An arginine sits at the very end of our target's chain, its long, positively charged side chain following a methionine and a glutamate. The target is an acylphosphatase from Cytophagales, and our binder is a helical miniprotein of 78 residues.

Here is the target: MVYAFKKQTMKKSLIIRISGQLGGTLFRQAARQRAEKLGLTGTARNQSNGELRIEVEGEEEALQTFQEWCKTGPEGTQVDHVEVMDGPLQEFDRFMEMR

And here is the starting binder: VPLAALSPASRRFYRALRRLFRYLRRKGRLPEERLRRIYRNAVRFLVDENDAEAAEEYVLAAAPRRLDRKIRYYFEYA

Folding the sequences together gives this model.
Amino acid sequence: MVYAFKKQTMKKSLIIRISGQLGGTLFRQAARQRAEKLGLTGTARNQSNGELRIEVEGEEEALQTFQEWCKTGPEGTQVDHVEVMDGPLQEFDRFMEMR
Amino acid sequence: VPLAALSPASRRFYRALRRLFRYLRRKGRLPEERLRRIYRNAVRFLVDENDAEAAEEYVLAAAPRRLDRKIRYYFEYA
Repeated sequence: MVYAFKKQTMKKSLIIRISGQLGGTLFRQAARQRAEKLGLTGTARNQSNGELRIEVEGEEEALQTFQEWCKTGPEGTQVDHVEVMDGPLQEFDRFMEMR
Repeated sequence: VPLAALSPASRRFYRALRRLFRYLRRKGRLPEERLRRIYRNAVRFLVDENDAEAAEEYVLAAAPRRLDRKIRYYFEYA
């Protein structure tokens, strides 16, 4: 149990950039809801170039599930490209939608 | 992006951010560790992204709602 406990406390951070037809705030709102269900914290914000930038932190398994979901997103959106990079931990308190 | 590379608008915003956080620390409005974390993340939006709007929105989201008017005042007069 001690070994499994140590694995569960490791947090990682990802930077995810998403392009496509993201429905204004639709993808961003869905991303917040999904991240909250997965126990992830971070931010989601639309960029001036039309991309959605997500910074997301949490347990590795939850992050993997989240980034896989980003390839499709909610109904009514079309994802053209998803870029995922490692990012530094910033210790966000919750998942925040930002403009 | 070093501070010298920031746009004039972003530099003005950075100065306003510094004044706001000096005030908040002096008044003891938040625990010191929370102040440092919020400030660090806000500065990152300016320095790494050159994005003053993101920095302002982050500060409003991360700080207690009771500080909203004070925060908006500092950034509105930047």

Every gain, loss and neutral effect we discuss is a computational estimate, as is every structure; none is measured. Each mutant is compared with the working design, the best binder up to that point. Initially that is the starting sequence, which has no reliable placement on the target.

We begin in the binder's second helix with E49N, which is predicted to be neutral. A negative glutamate becomes a shorter, uncharged amide, but neither version docks convincingly, so we have no contacts to compare. We keep the glutamate.

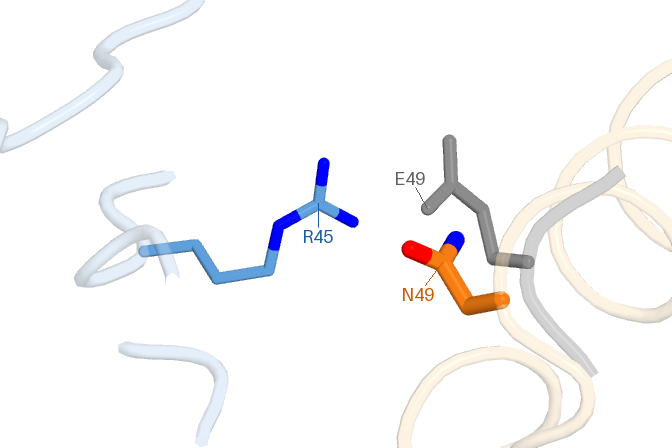
E49N near target R45, with the old binder overlaid on the new pose; close-ups show the old side chain in gray, the new in orange and target residues in blue. These views use one predicted model apiece and draw its polar contacts as dashes; the discussion ignores those that don't recur across predictions.

F45N, in the same helix, is predicted to be deleterious. It trades an aromatic ring for a small polar group. Lost hydrophobic surface may be the cost, although the binder's position is uncertain both before and after.

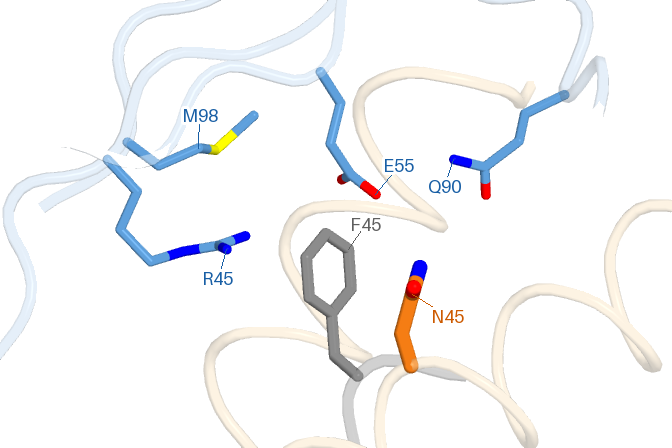
F45N with target R45, E55, Q90 and M98.

In the third helix, the prediction for Y58I is also deleterious. Isoleucine is still hydrophobic but lacks tyrosine's ring and hydroxyl. Without a dependable pose, we cannot tell which loss matters.

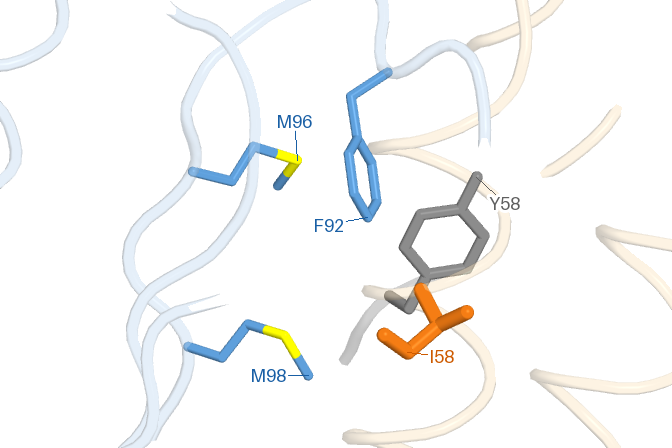
Y58I with target F92, M96 and M98.

Back in the second helix, R44A is predicted to be beneficial. The binder now takes up a credible pose, yet the alanine makes no consistent contact with the target. Perhaps the long, charged arginine interfered with docking; the contacts do not settle it. R44A enters the working design, and we now have an interface to read.

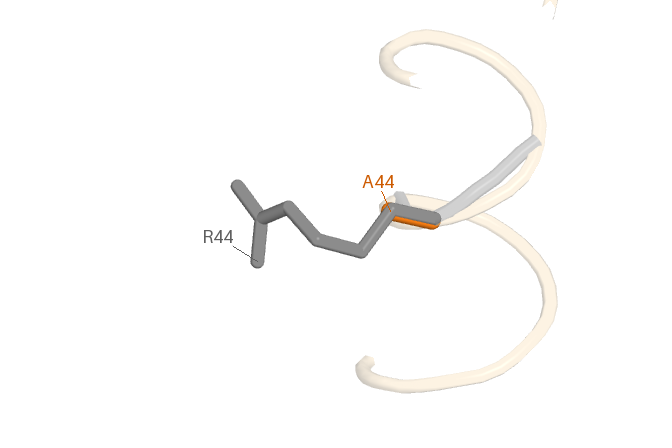
R44A, with the old binder overlaid on the new pose and no target residue near enough to draw.

A61R, in the third helix, is predicted to be strongly deleterious. The alanine nestles against target F92 and M96, and with arginine the pose becomes uncertain. That hydrophobic spot probably has little room for a large side chain and little tolerance for charge.

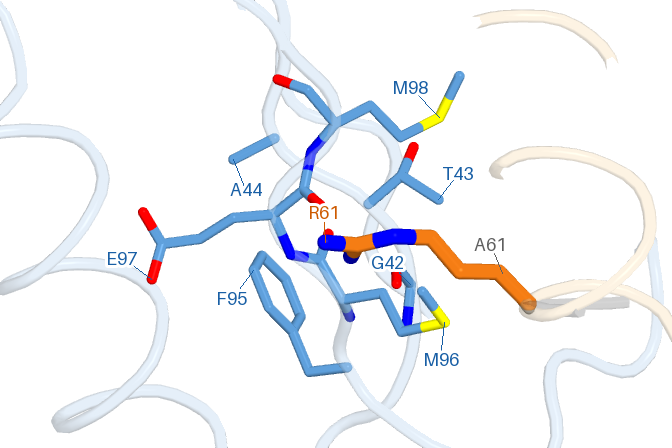
A61R overlaid on the earlier pose, with target T43, F95, M96 and M98 among the residues drawn.

Next door, L60Y comes out neutral in the prediction. Leucine and tyrosine both lie against target M96, and both hydrogen-bond through their backbone to target R94. The ring appears to do the same job, and leucine stays.

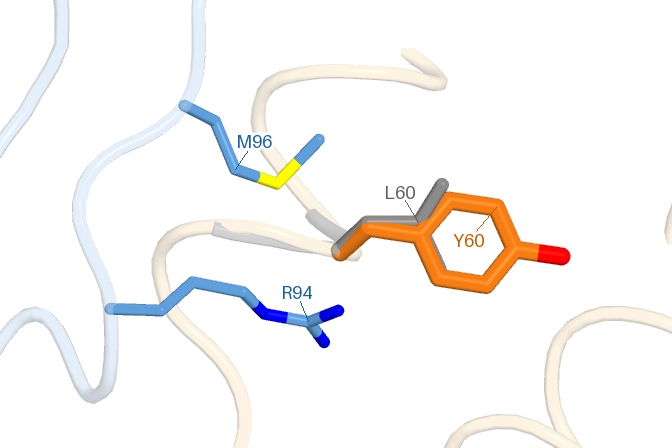
L60Y with target R94 and M96.

We return to binder position 49 with E49Q, predicted to be deleterious. In the working design, the glutamate forms a salt bridge with target R45. Glutamine only grazes that arginine, and binder F45 loses its packing against it too. Since the two side chains are similar in size, charge is the likely difference. The earlier E49N may have been neutral because there was no settled interface to disturb.

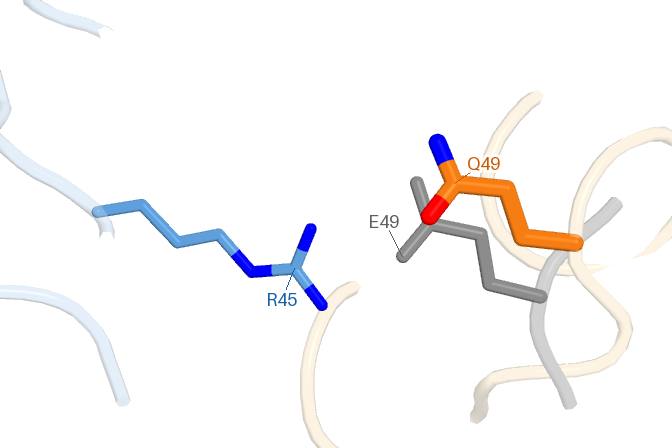
E49Q with target R45.

R34N, in the second helix, is likewise predicted to be deleterious. The arginine rests against target E91, pairs with its charge and hydrogen-bonds to its backbone. Asparagine is short and uncharged, presumably a poor substitute, and the mutant has no reliable placement.

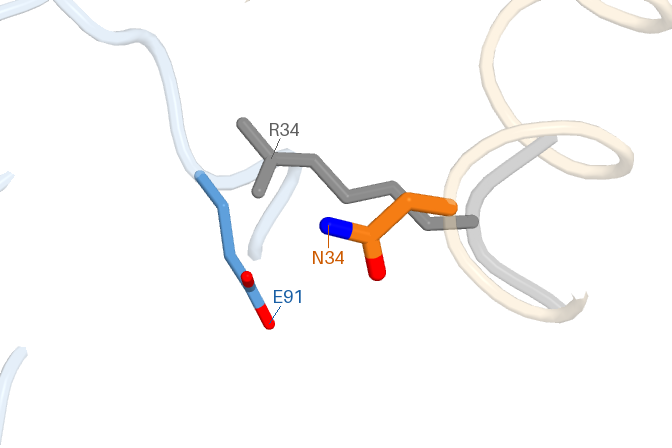
R34N with target E91.

For L60A, the predicted effect is strongly deleterious, and the docking becomes uncertain. Alanine could in principle keep the backbone bond to target R94, but it offers target M96 far less surface. Since tyrosine is tolerated, we can infer that this position needs hydrophobic bulk more than one exact shape.

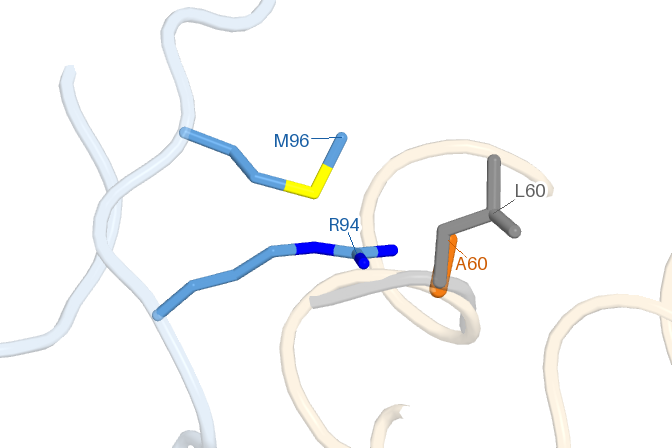
L60A with target R94 and M96.

R34Y is predicted to be strongly deleterious. The arginine's hold on target E91 gives way to an ill-defined pose. Neither a small amide nor a large ring replaces it, which suggests that a positive charge on a long side chain is what suits this glutamate.

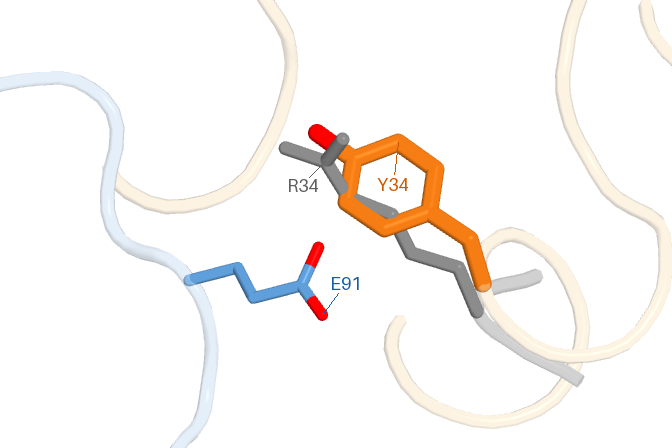
R34Y with target E91.

With E49M, we again have a strongly deleterious prediction. Methionine has length but cannot form the salt bridge to target R45, and no convincing pose remains. It may fare worse than glutamine because it gives up hydrogen-bonding ability along with the charge.

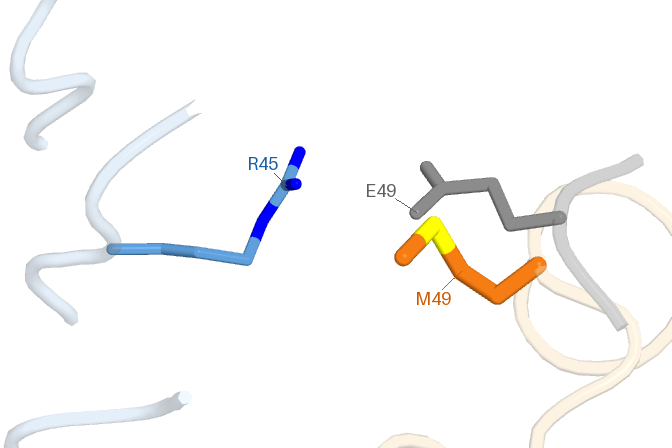
E49M with target R45.

R37K, in the second helix, is predicted to be strongly deleterious. The arginine forms a salt bridge with target E91, leans on target Q90 and hydrogen-bonds to the Q90 backbone. Lysine keeps the charge, yet the binder's placement becomes unreliable. Arginine's broad guanidinium group, with its several hydrogen-bond donors, may be needed to engage both neighbors.

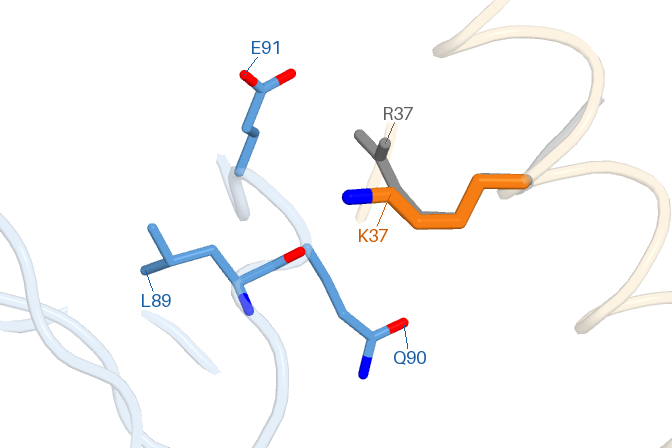
R37K overlaid on the earlier pose, with target L89, Q90 and E91.

In the loop after the second helix, D51A is predicted to be beneficial. The aspartate has a salt bridge with target R45, which alanine hardly reaches. Elsewhere, binder Y58 gains packing against target M98, while binder R72 comes close to the like charge of target R94. The new packing may outweigh both electrostatic costs, so a modelled salt bridge is not always worth keeping. We carry D51A forward alongside R44A.

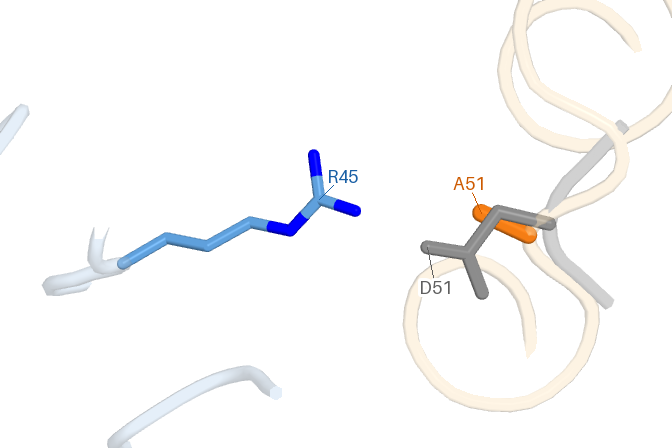
D51A with target R45.

Moving to the fourth helix, we find R65L predicted to be strongly deleterious. The arginine lies against target R94 despite their shared charge, and its backbone hydrogen-bonds to target D93. Leucine makes no lasting contact, and the binder docks differently. The arginine's contacts apparently count for more than any repulsion.

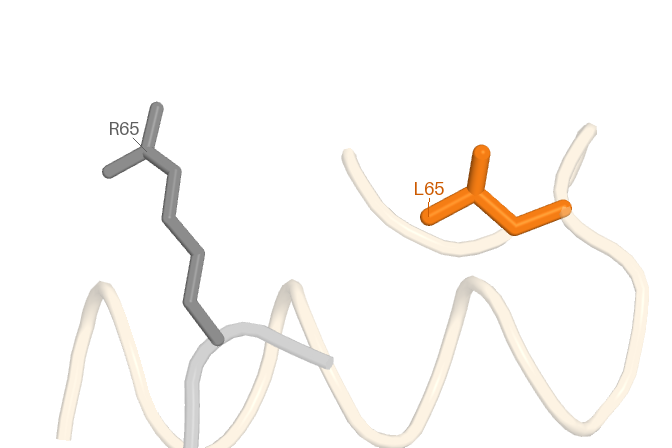
R65L, with the old binder overlaid on the new pose and no target residue near enough to draw.

E57D, in the third helix, is predicted to be beneficial. Both acids contact target M96 and M98, form a salt bridge with the terminal R99 and hydrogen-bond to its backbone. The differences lie elsewhere: binder A54 now meets target R45, and binder E56 gains a salt bridge to R99. Binder R34 stops packing against target E91, and binder R72 is no longer close to target R94. The shorter side chain may let the helix seat more favorably. E57D joins the working design.

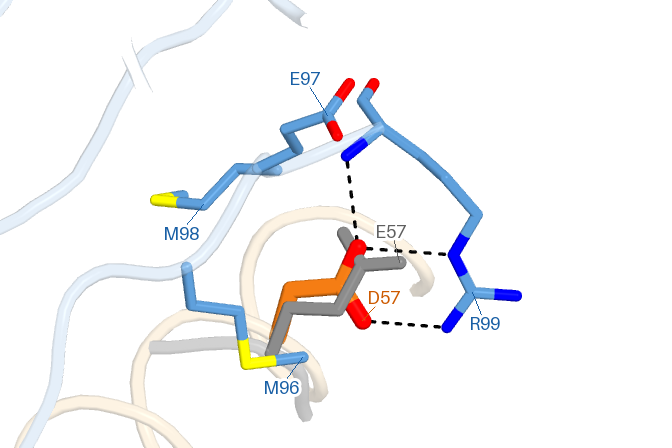
E57D with target M96, E97, M98 and R99.

One helical turn away, E53W has a strongly deleterious predicted effect. The glutamate lies against target R99, whereas the tryptophan mutant cannot be placed with confidence. Crowding, the loss of negative charge beside an arginine, or both could be responsible.

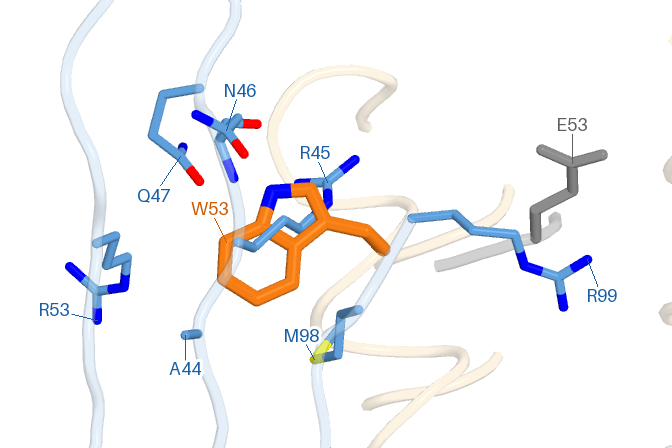
E53W overlaid on the earlier pose, with target R45, N46, Q47 and R99 among the residues drawn.

Our best design is therefore R44A+D51A+E57D. It is predicted to be far better than the start, with a confidently modelled interface.

Its sequence is: VPLAALSPASRRFYRALRRLFRYLRRKGRLPEERLRRIYRNAVAFLVDENAAEAAEDYVLAAAPRRLDRKIRYYFEYA

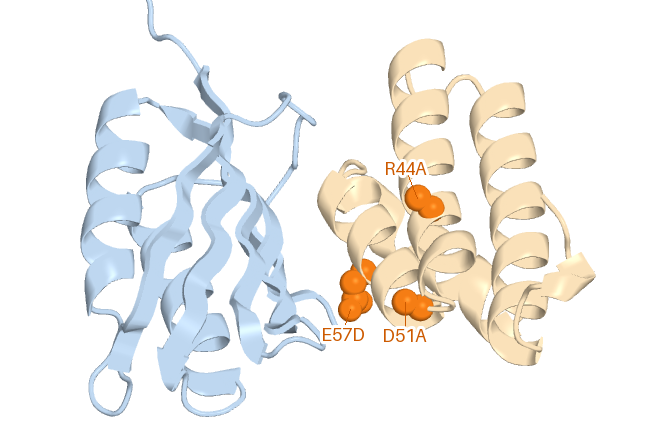
The whole final complex, with the target in pale blue, the binder in pale orange and the side chains of R44A+D51A+E57D as orange spheres.

So what does this target want? At the center, the predictions favor a close hydrophobic fit over target F92, M96 and M98. That means a small alanine at binder position 61, bulky leucine or tyrosine at 60, and the aromatic F45 and Y58, which both contact M98 in the final model.

Around that center, they favor particular charged side chains on the binder: arginines at 34 and 37 toward target E91 and Q90, glutamate at 49 toward target R45, and acids at 53, 56 and 57 toward target R99. Aspartate is preferred to glutamate at 57, while the case for 56 rests on its contact alone. Binder R65 is worth retaining beside target D93 and R94, and alanine does better than the original charged residues at binder positions 44 and 51.

The predictions argue against large side chains like arginine at binder position 61 or tryptophan at 53, against trimming 60, and against removing the charge at 34, 49 or 65. At 37, even lysine is a poor stand-in for arginine.